Researcher: How does a small helical protein grip a surface where greasy side chains sit among charged groups and exposed backbone? It has to cover the former without leaving the latter stripped of water and unpaired. The target here is a BspA family leucine-rich repeat surface protein from Pseudomonadota, possibly just one domain of it.

The target sequence is: MENHDREHFSALGCPSSVTWTNDISKMFTQTDISHMKTKGIDLGDYRSVSINAVAIYSRVKSGSMPPPGSGEDRWTADMVNLFGCWIQQNTPE

The starting minibinder, of 65 residues, is: NLKEAIEMFMGFYDRHAFGDPEVKRQMDDALARLKRAEEAGDEEAQFNIIKELNQIMFQFIMANQ

Modelled complex:
């Protein structure tokens, strides 16, 4: 029933510090930034990403951001996890 | 913008607060404080409360996966 690998993997948690400046800001391409500006979200701006953080998390987890067909690869599970860790740490700059 | 963020939080509230007393309690408190910060024109308080609302939503999502 229980999966040892799953339980061990899930216990790894988050890096102790995930910040906008060192980590999150580097995860958006210029293509991502250009596309989301037309929708009113500036992915290049700390405060804009902070106030929209759960919405962005949901879209990168589901794969709707980056849009299919945009030429951008879907975020990996590690990238999605890192963004989630940032939210849990109260989106530090 | 702030208006769009508030609409997202109200949608989350409508979907989840009825069936989860802890979500309701946390959201009621944060939204009331956000309203007062908006009325006071306190943009930094508004920003910090919005970050708190994101964290409440995220913690609920993670706990219910």

Modeller: The binder lies against target helices and neighbouring loops, mainly through its third helix, with help from its first. All structures and outcomes here are computed rather than measured, with each effect judged by comparing predicted interfaces.

Researcher: What happens with methionine in place of Ile50 and valine in place of Gln55, both on the binder's third helix?

Modeller: The pair is predicted to be advantageous and gives the best design so far. Methionine rests against target Ile51, as isoleucine does. Valine gives up glutamine's hydrogen bond to the backbone of target Gln88 and only grazes target Ile87 and Asn90. These contacts do not explain the gain.

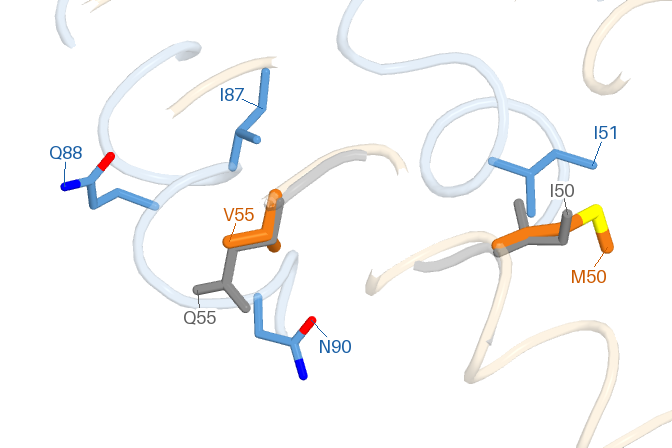
Valine in place of Gln55 and methionine in place of Ile50, near target Ile51, Ile87, Gln88 and Asn90, with old side chains gray, new ones orange and target residues blue. Here and below, any dashes link polar atoms that lie close in one sampled model; a bond that most other predictions lack is treated as absent in the text.

Researcher: Building on that, what about isoleucine in place of Met8, on the first helix, and valine in place of Asn54, on the third?

Modeller: They are predicted to be tolerated, with no real change, and are not kept. Methionine's packing against target Asn52, Val54 and Ala55 gives way to faint contact with target Ile51 and Asn52. Valine meets target Ile51 but cannot make asparagine's hydrogen bonds to the target backbone, and binder Glu44 loses its salt bridge to target Arg47. Why these losses cost so little is unclear.

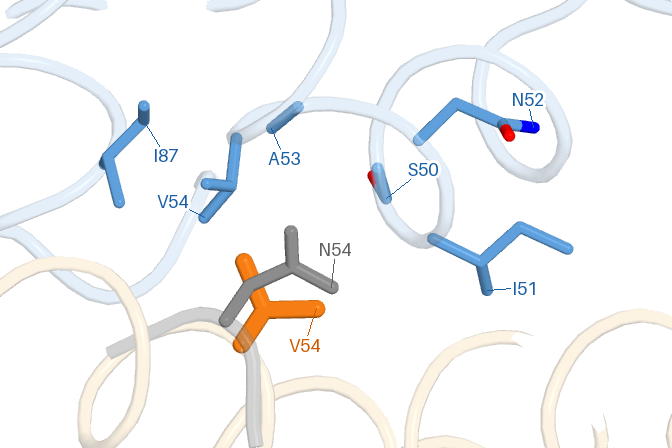
Valine in place of Asn54, beside target Ser50 through Val54.

Researcher: And serine in place of Ala5, arginine in place of Lys51 and glutamate in place of Ile61?

Modeller: That combination is predicted to be damaging. On the first helix, serine loosens alanine's contact with target Ile51. On the third, arginine retains lysine's hydrogen bond to the backbone of target Asn90 and adds bonds to target Thr91, but loses the one to target Tyr46. Glutamate drops isoleucine's slight contact with target Val54 and Tyr57. Any of the three could be responsible.

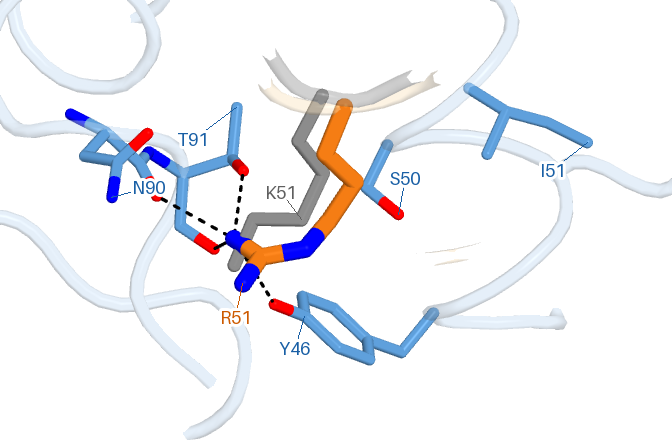
Arginine in place of Lys51, with target Tyr46, Ser50, Asn90 and Thr91.

Researcher: What of threonine in place of both Ala5 and Lys51?

Modeller: This is predicted to be severely damaging. Binder Thr5 stays against target Ile51 and hydrogen bonds to target Asn52. Binder Thr51, however, loses lysine's bonds to target Tyr46 and Asn90, hardly reaching that region. Its short side chain is the likelier cause.

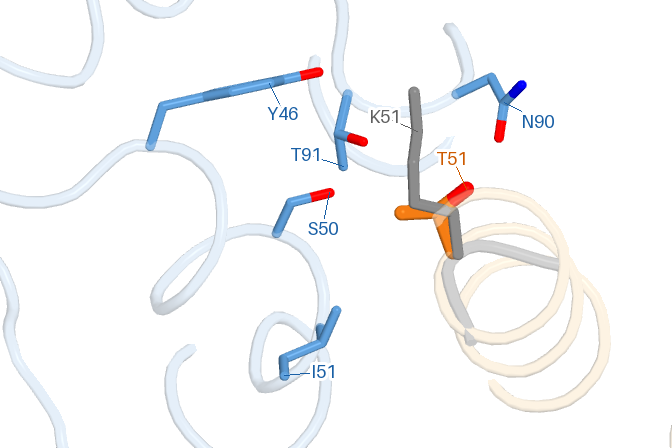
Threonine in place of Lys51, with target Tyr46, Ser50, Asn90 and Thr91.

Researcher: Suppose a design has proline in place of Glu4, isoleucine in place of Met50 and tyrosine in place of Phe58.

Modeller: Together they are predicted to be advantageous, and all three enter the best design so far. Proline, early in the first helix, loses glutamate's contact with target Gly40. The restored isoleucine still meets target Ile51, and tyrosine, on the third helix, lies against target Tyr57, Gly84, Ile87 and Gln88 just as phenylalanine does. Binder Leu2 and Val55 gain packing against target Ile51 and Ile87 respectively, while binder Met62 leaves target Phe9. The helices may settle better, but no single substitution earns the credit.

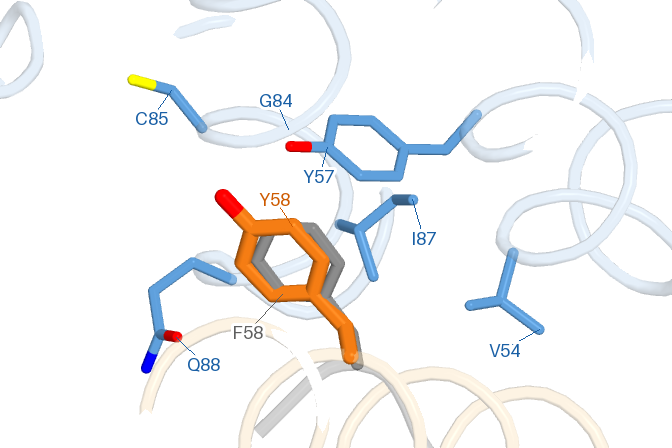
Tyrosine in place of Phe58, among target Tyr57, Gly84, Ile87 and Gln88.

Researcher: How does valine in place of Asn54 fare alone on this design?

Modeller: Here it is predicted to be damaging. Asparagine hydrogen bonds to the backbone of target Ser50, Ile51, Ala53 and Val54, whereas valine merely leans on target Ile51. Binder Val55 also loses its packing with target Ile87. An amide probably suits this exposed backbone, though the earlier tolerated pair suggests that the cost depends on the surrounding residues.

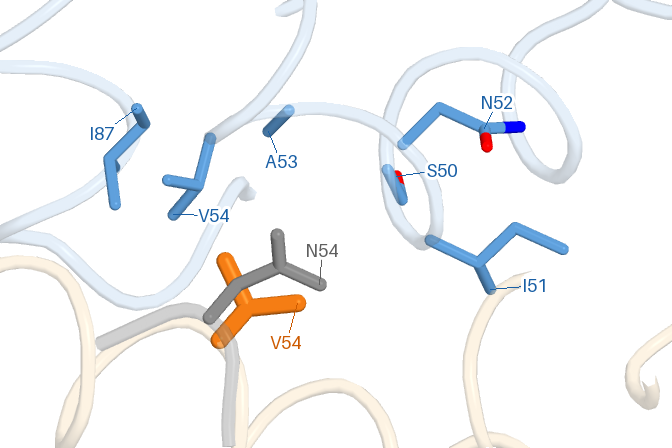
Valine in place of Asn54, with target Ser50, Ile51, Ala53 and Val54.

Researcher: What about leucine in place of Glu44, threonine in place of Ile50 and phenylalanine in place of Tyr58?

Modeller: These third-helix substitutions are predicted to be tolerated, leaving the best design so far unchanged. Leucine forfeits the salt bridge with target Arg47, while threonine and phenylalanine keep their predecessors' partners. Binder Ala5 gains contacts with target Ile51 and Asn52, which may compensate.

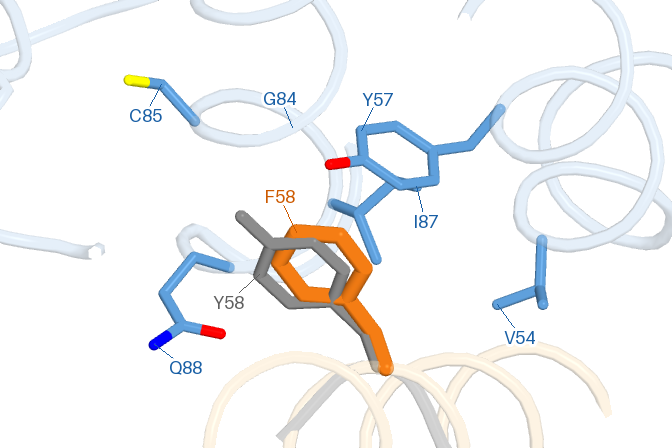
Phenylalanine in place of Tyr58, among target Tyr57, Gly84, Ile87 and Gln88.

Researcher: And glutamine in place of Lys51, with arginine in place of Val55?

Modeller: The pair is predicted to be tolerated, about level, and is not carried forward. Glutamine preserves the hydrogen bonds to target Tyr46 and the backbone of target Asn90, adding others to target Ser50 and Thr91. Arginine trades packing against target Ile87 for a bond to the backbone of target Gln88. Reach and hydrogen bonding may matter more than charge at binder position 51.

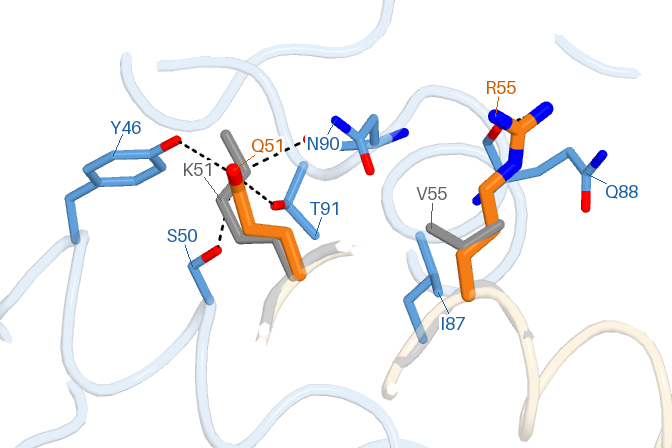
Glutamine in place of Lys51 and arginine in place of Val55, near target Tyr46, Gln88, Asn90 and Thr91.

Researcher: What follows from tryptophan in place of Asn1 and valine in place of Lys51?

Modeller: A strongly damaging effect is predicted. At the binder's tip, either residue only brushes target Ile51. Valine still touches target Asn90, but its side chain cannot hydrogen bond there or to target Tyr46, which again points to position 51.

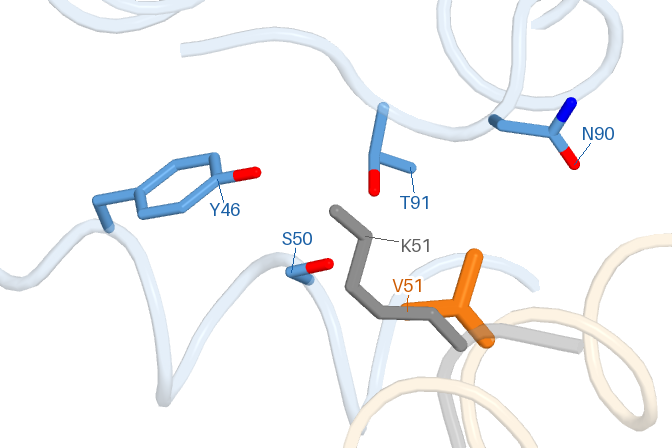
Valine in place of Lys51, with target Tyr46, Ser50, Asn90 and Thr91.

Researcher: How about phenylalanine in place of Met8?

Modeller: It is predicted to be advantageous and joins the best design so far. Both side chains cover target Val54 and Ala55, but a broad, rigid ring plausibly fits this hydrophobic patch better. Nearby, binder Pro4 gains packing with target Gly40 and Ile41, and binder Ala5 with target Ile51, although binder Leu2, Phe47 and Lys51 give up some contact.

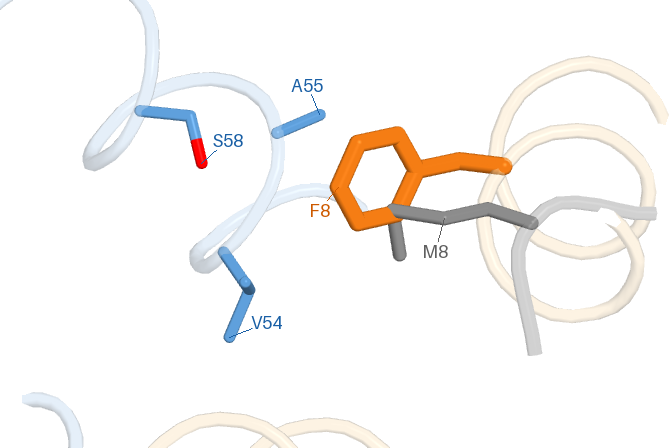
Phenylalanine in place of Met8, beside target Val54, Ala55 and Ser58.

Researcher: Take histidine in place of Ala5, valine in place of Tyr58 and glutamate in place of Gln65.

Modeller: The set is predicted to be damaging. Histidine stays on target Ile51 without alanine's backbone hydrogen bond to target Asn52. Valine loses the ring's contact with target Gly84, and binder Lys51 loses its bond to target Tyr46. The terminal glutamate turns faint contacts into a hydrogen bond with target Tyr57 and a salt bridge with target Lys61, apparently too little to compensate.

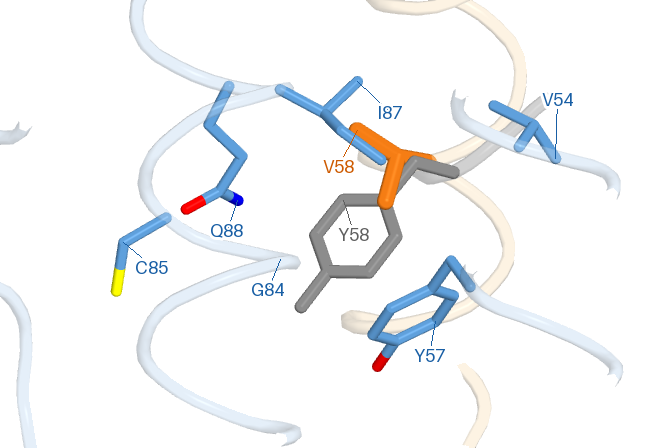
Valine in place of Tyr58, among target Tyr57, Gly84, Ile87 and Gln88.

Researcher: What does glutamine in place of Glu43 do?

Modeller: It is predicted to be tolerated, making no clear difference, and is not kept. Neither side chain at this third-helix position holds a lasting contact with the target.

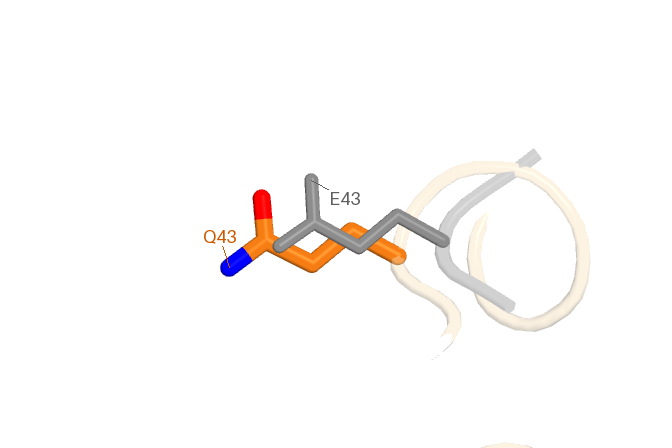
Glutamine in place of Glu43, with no target residue near enough to draw.

Researcher: And aspartate in place of Glu44, arginine in place of Met57 and valine in place of Met62?

Modeller: These third-helix changes are predicted to be very damaging. Aspartate keeps the salt bridge to target Arg47, and valine loses only a marginal contact with target Tyr57. Arginine, like methionine, lies against target Val54, while binder Phe8 loses target Ala55 and binder Pro4 and Ala5 also shed contacts. A charge on that hydrophobic patch may unsettle the first helix, though no design isolates it.

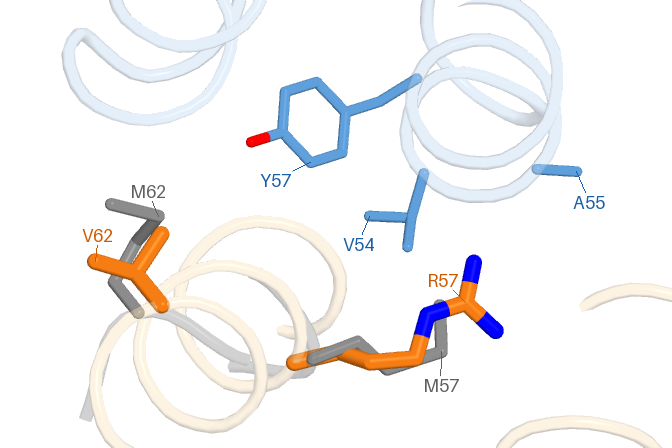
Arginine in place of Met57 and valine in place of Met62, near target Val54, Ala55 and Tyr57.

Researcher: What about phenylalanine in place of Ile50 and tryptophan in place of Met57?

Modeller: Together they are predicted to be damaging. They retain contact with target Ile51 and Val54 respectively, and tryptophan also reaches target Tyr57. Yet binder Asn54 loses hydrogen bonds to the backbone of target Ile51 and Ala53, perhaps because its bulkier neighbours hold it away.

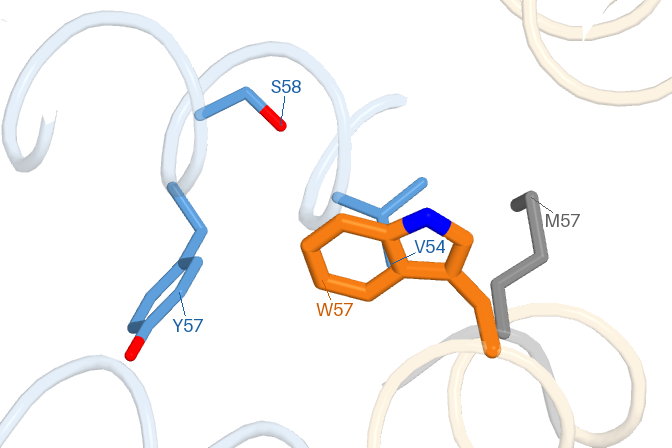
Tryptophan in place of Met57, beside target Val54, Tyr57 and Ser58.

Researcher: Consider threonine in place of Ile50, leucine in place of Asn54 and valine in place of Tyr58.

Modeller: The predicted effect is severely damaging, and the binder shifts on the target. Threonine still meets target Ile51, but leucine has none of asparagine's bonds to the target backbone. Valine keeps target Ile87 and meets target Phe9 while leaving target Tyr57, Gly84 and Gln88. Binder Lys51 also parts from target Tyr46 and Asn90. Removing both amide and ring probably frees the helix to move.

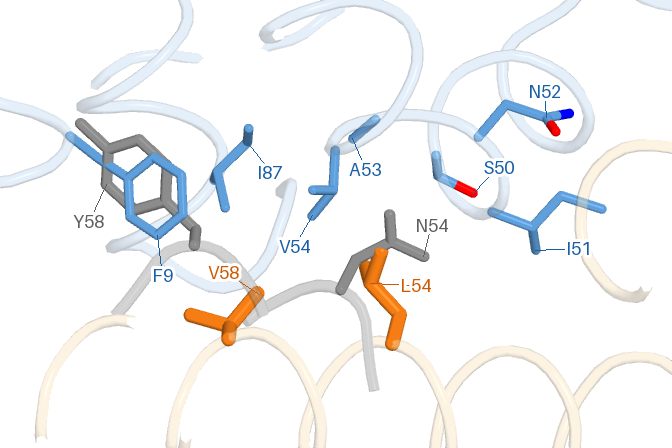
Leucine in place of Asn54 and valine in place of Tyr58, near target Phe9, Ile51, Val54 and Ile87.

Researcher: How do isoleucine in place of Ala5 and valine in place of Ile50 fare?

Modeller: They are predicted to be damaging. Both positions still touch target Ile51, but binder Pro4 leaves target Gly40 and Ile41, and binder Lys51 leaves target Ser50. Extra bulk at binder position 5 may lift the start of the first helix, though the smaller valine could contribute.

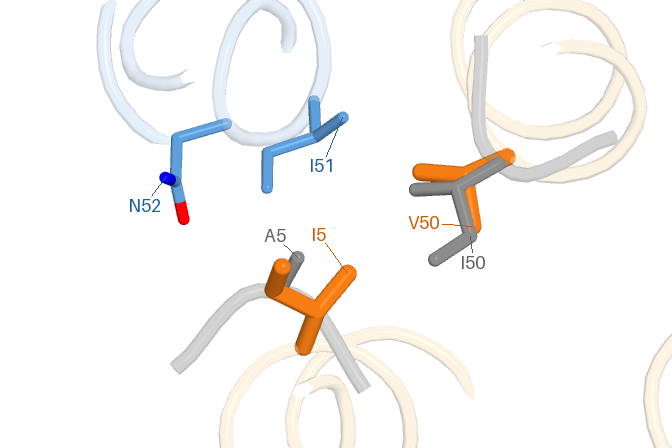
Isoleucine in place of Ala5 and valine in place of Ile50, beside target Ile51 and Asn52.

Researcher: And methionine in place of Leu2, with glutamine in place of Pro4?

Modeller: This first-helix pair is predicted to be strongly damaging. Methionine, like leucine, just skims target Ile51. Glutamine keeps target Gly40, loses target Ile41 and hydrogen bonds to the backbone of target Lys39, while binder Ala5 loses its bond to target Asn52. Proline's rigidity may help shape the helix start, but the contacts hardly explain so large an effect.

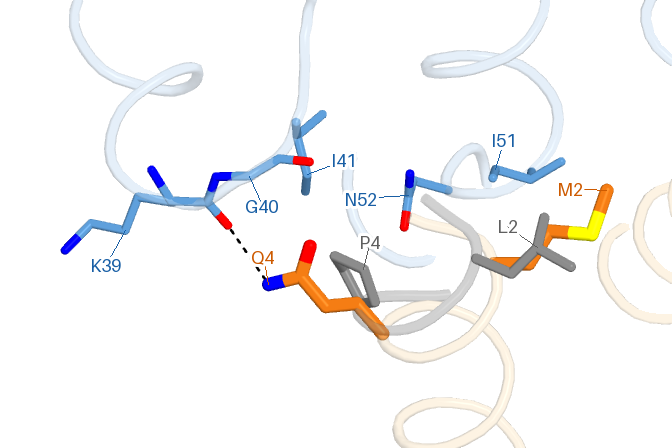
Glutamine in place of Pro4 and methionine in place of Leu2, near target Lys39, Gly40, Ile41 and Ile51.

Researcher: What about lysine in place of Glu43?

Modeller: The charge reversal is predicted to be tolerated, essentially neutral, and is not kept. Neither residue steadily engages the target, which probably explains the indifference.

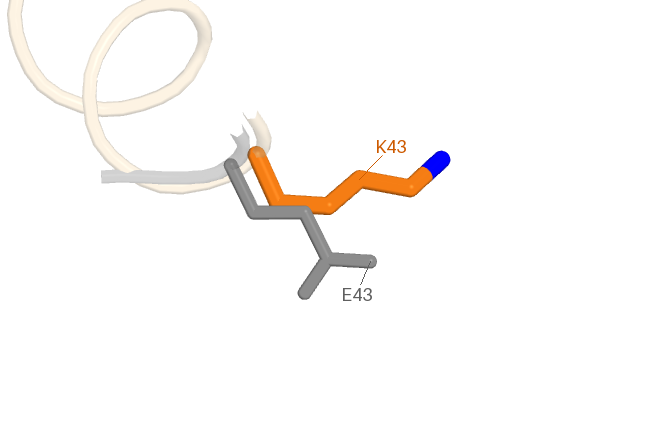
Lysine in place of Glu43, with no target residue near enough to draw.

Researcher: Which design is best overall?

Modeller: The one with proline in place of Glu4, phenylalanine in place of Met8, valine in place of Gln55 and tyrosine in place of Phe58. It is predicted to be far better than the start, with a confidently modelled interface.

Its sequence is: NLKPAIEFFMGFYDRHAFGDPEVKRQMDDALARLKRAEEAGDEEAQFNIIKELNVIMYQFIMANQ

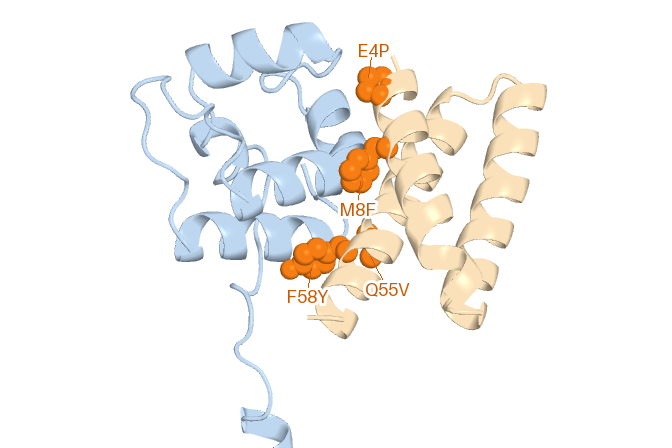
The whole final complex, target pale blue and binder pale orange, with side chains that differ from the start as orange spheres.

Researcher: So what does this target want from a binder?

Modeller: The predictions favor hydrogen bonds surrounded by well-fitted hydrophobic packing. On the binder's third helix, that means asparagine at 54 for the exposed target backbone, and lysine, or perhaps glutamine, at 51 to reach target Tyr46 and Asn90. They also favor an aromatic ring at binder position 58, against target Tyr57, Gly84, Ile87 and Gln88. Binder Phe47 and Ile50 cover target Ile51, while binder Met57 and Phe8 cover target Val54, with that last ring the only gain isolated. Binder Pro4 and a small residue at 5 appear to seat the first helix.

Binder position 43 accepts different charges, and the salt bridge from binder Glu44 seems dispensable. Mostly on the evidence of combined substitutions, the predictions disfavor short side chains at binder positions 51 and 58, hydrophobic ones at 54, arginine or tryptophan at 57, and added bulk at 5.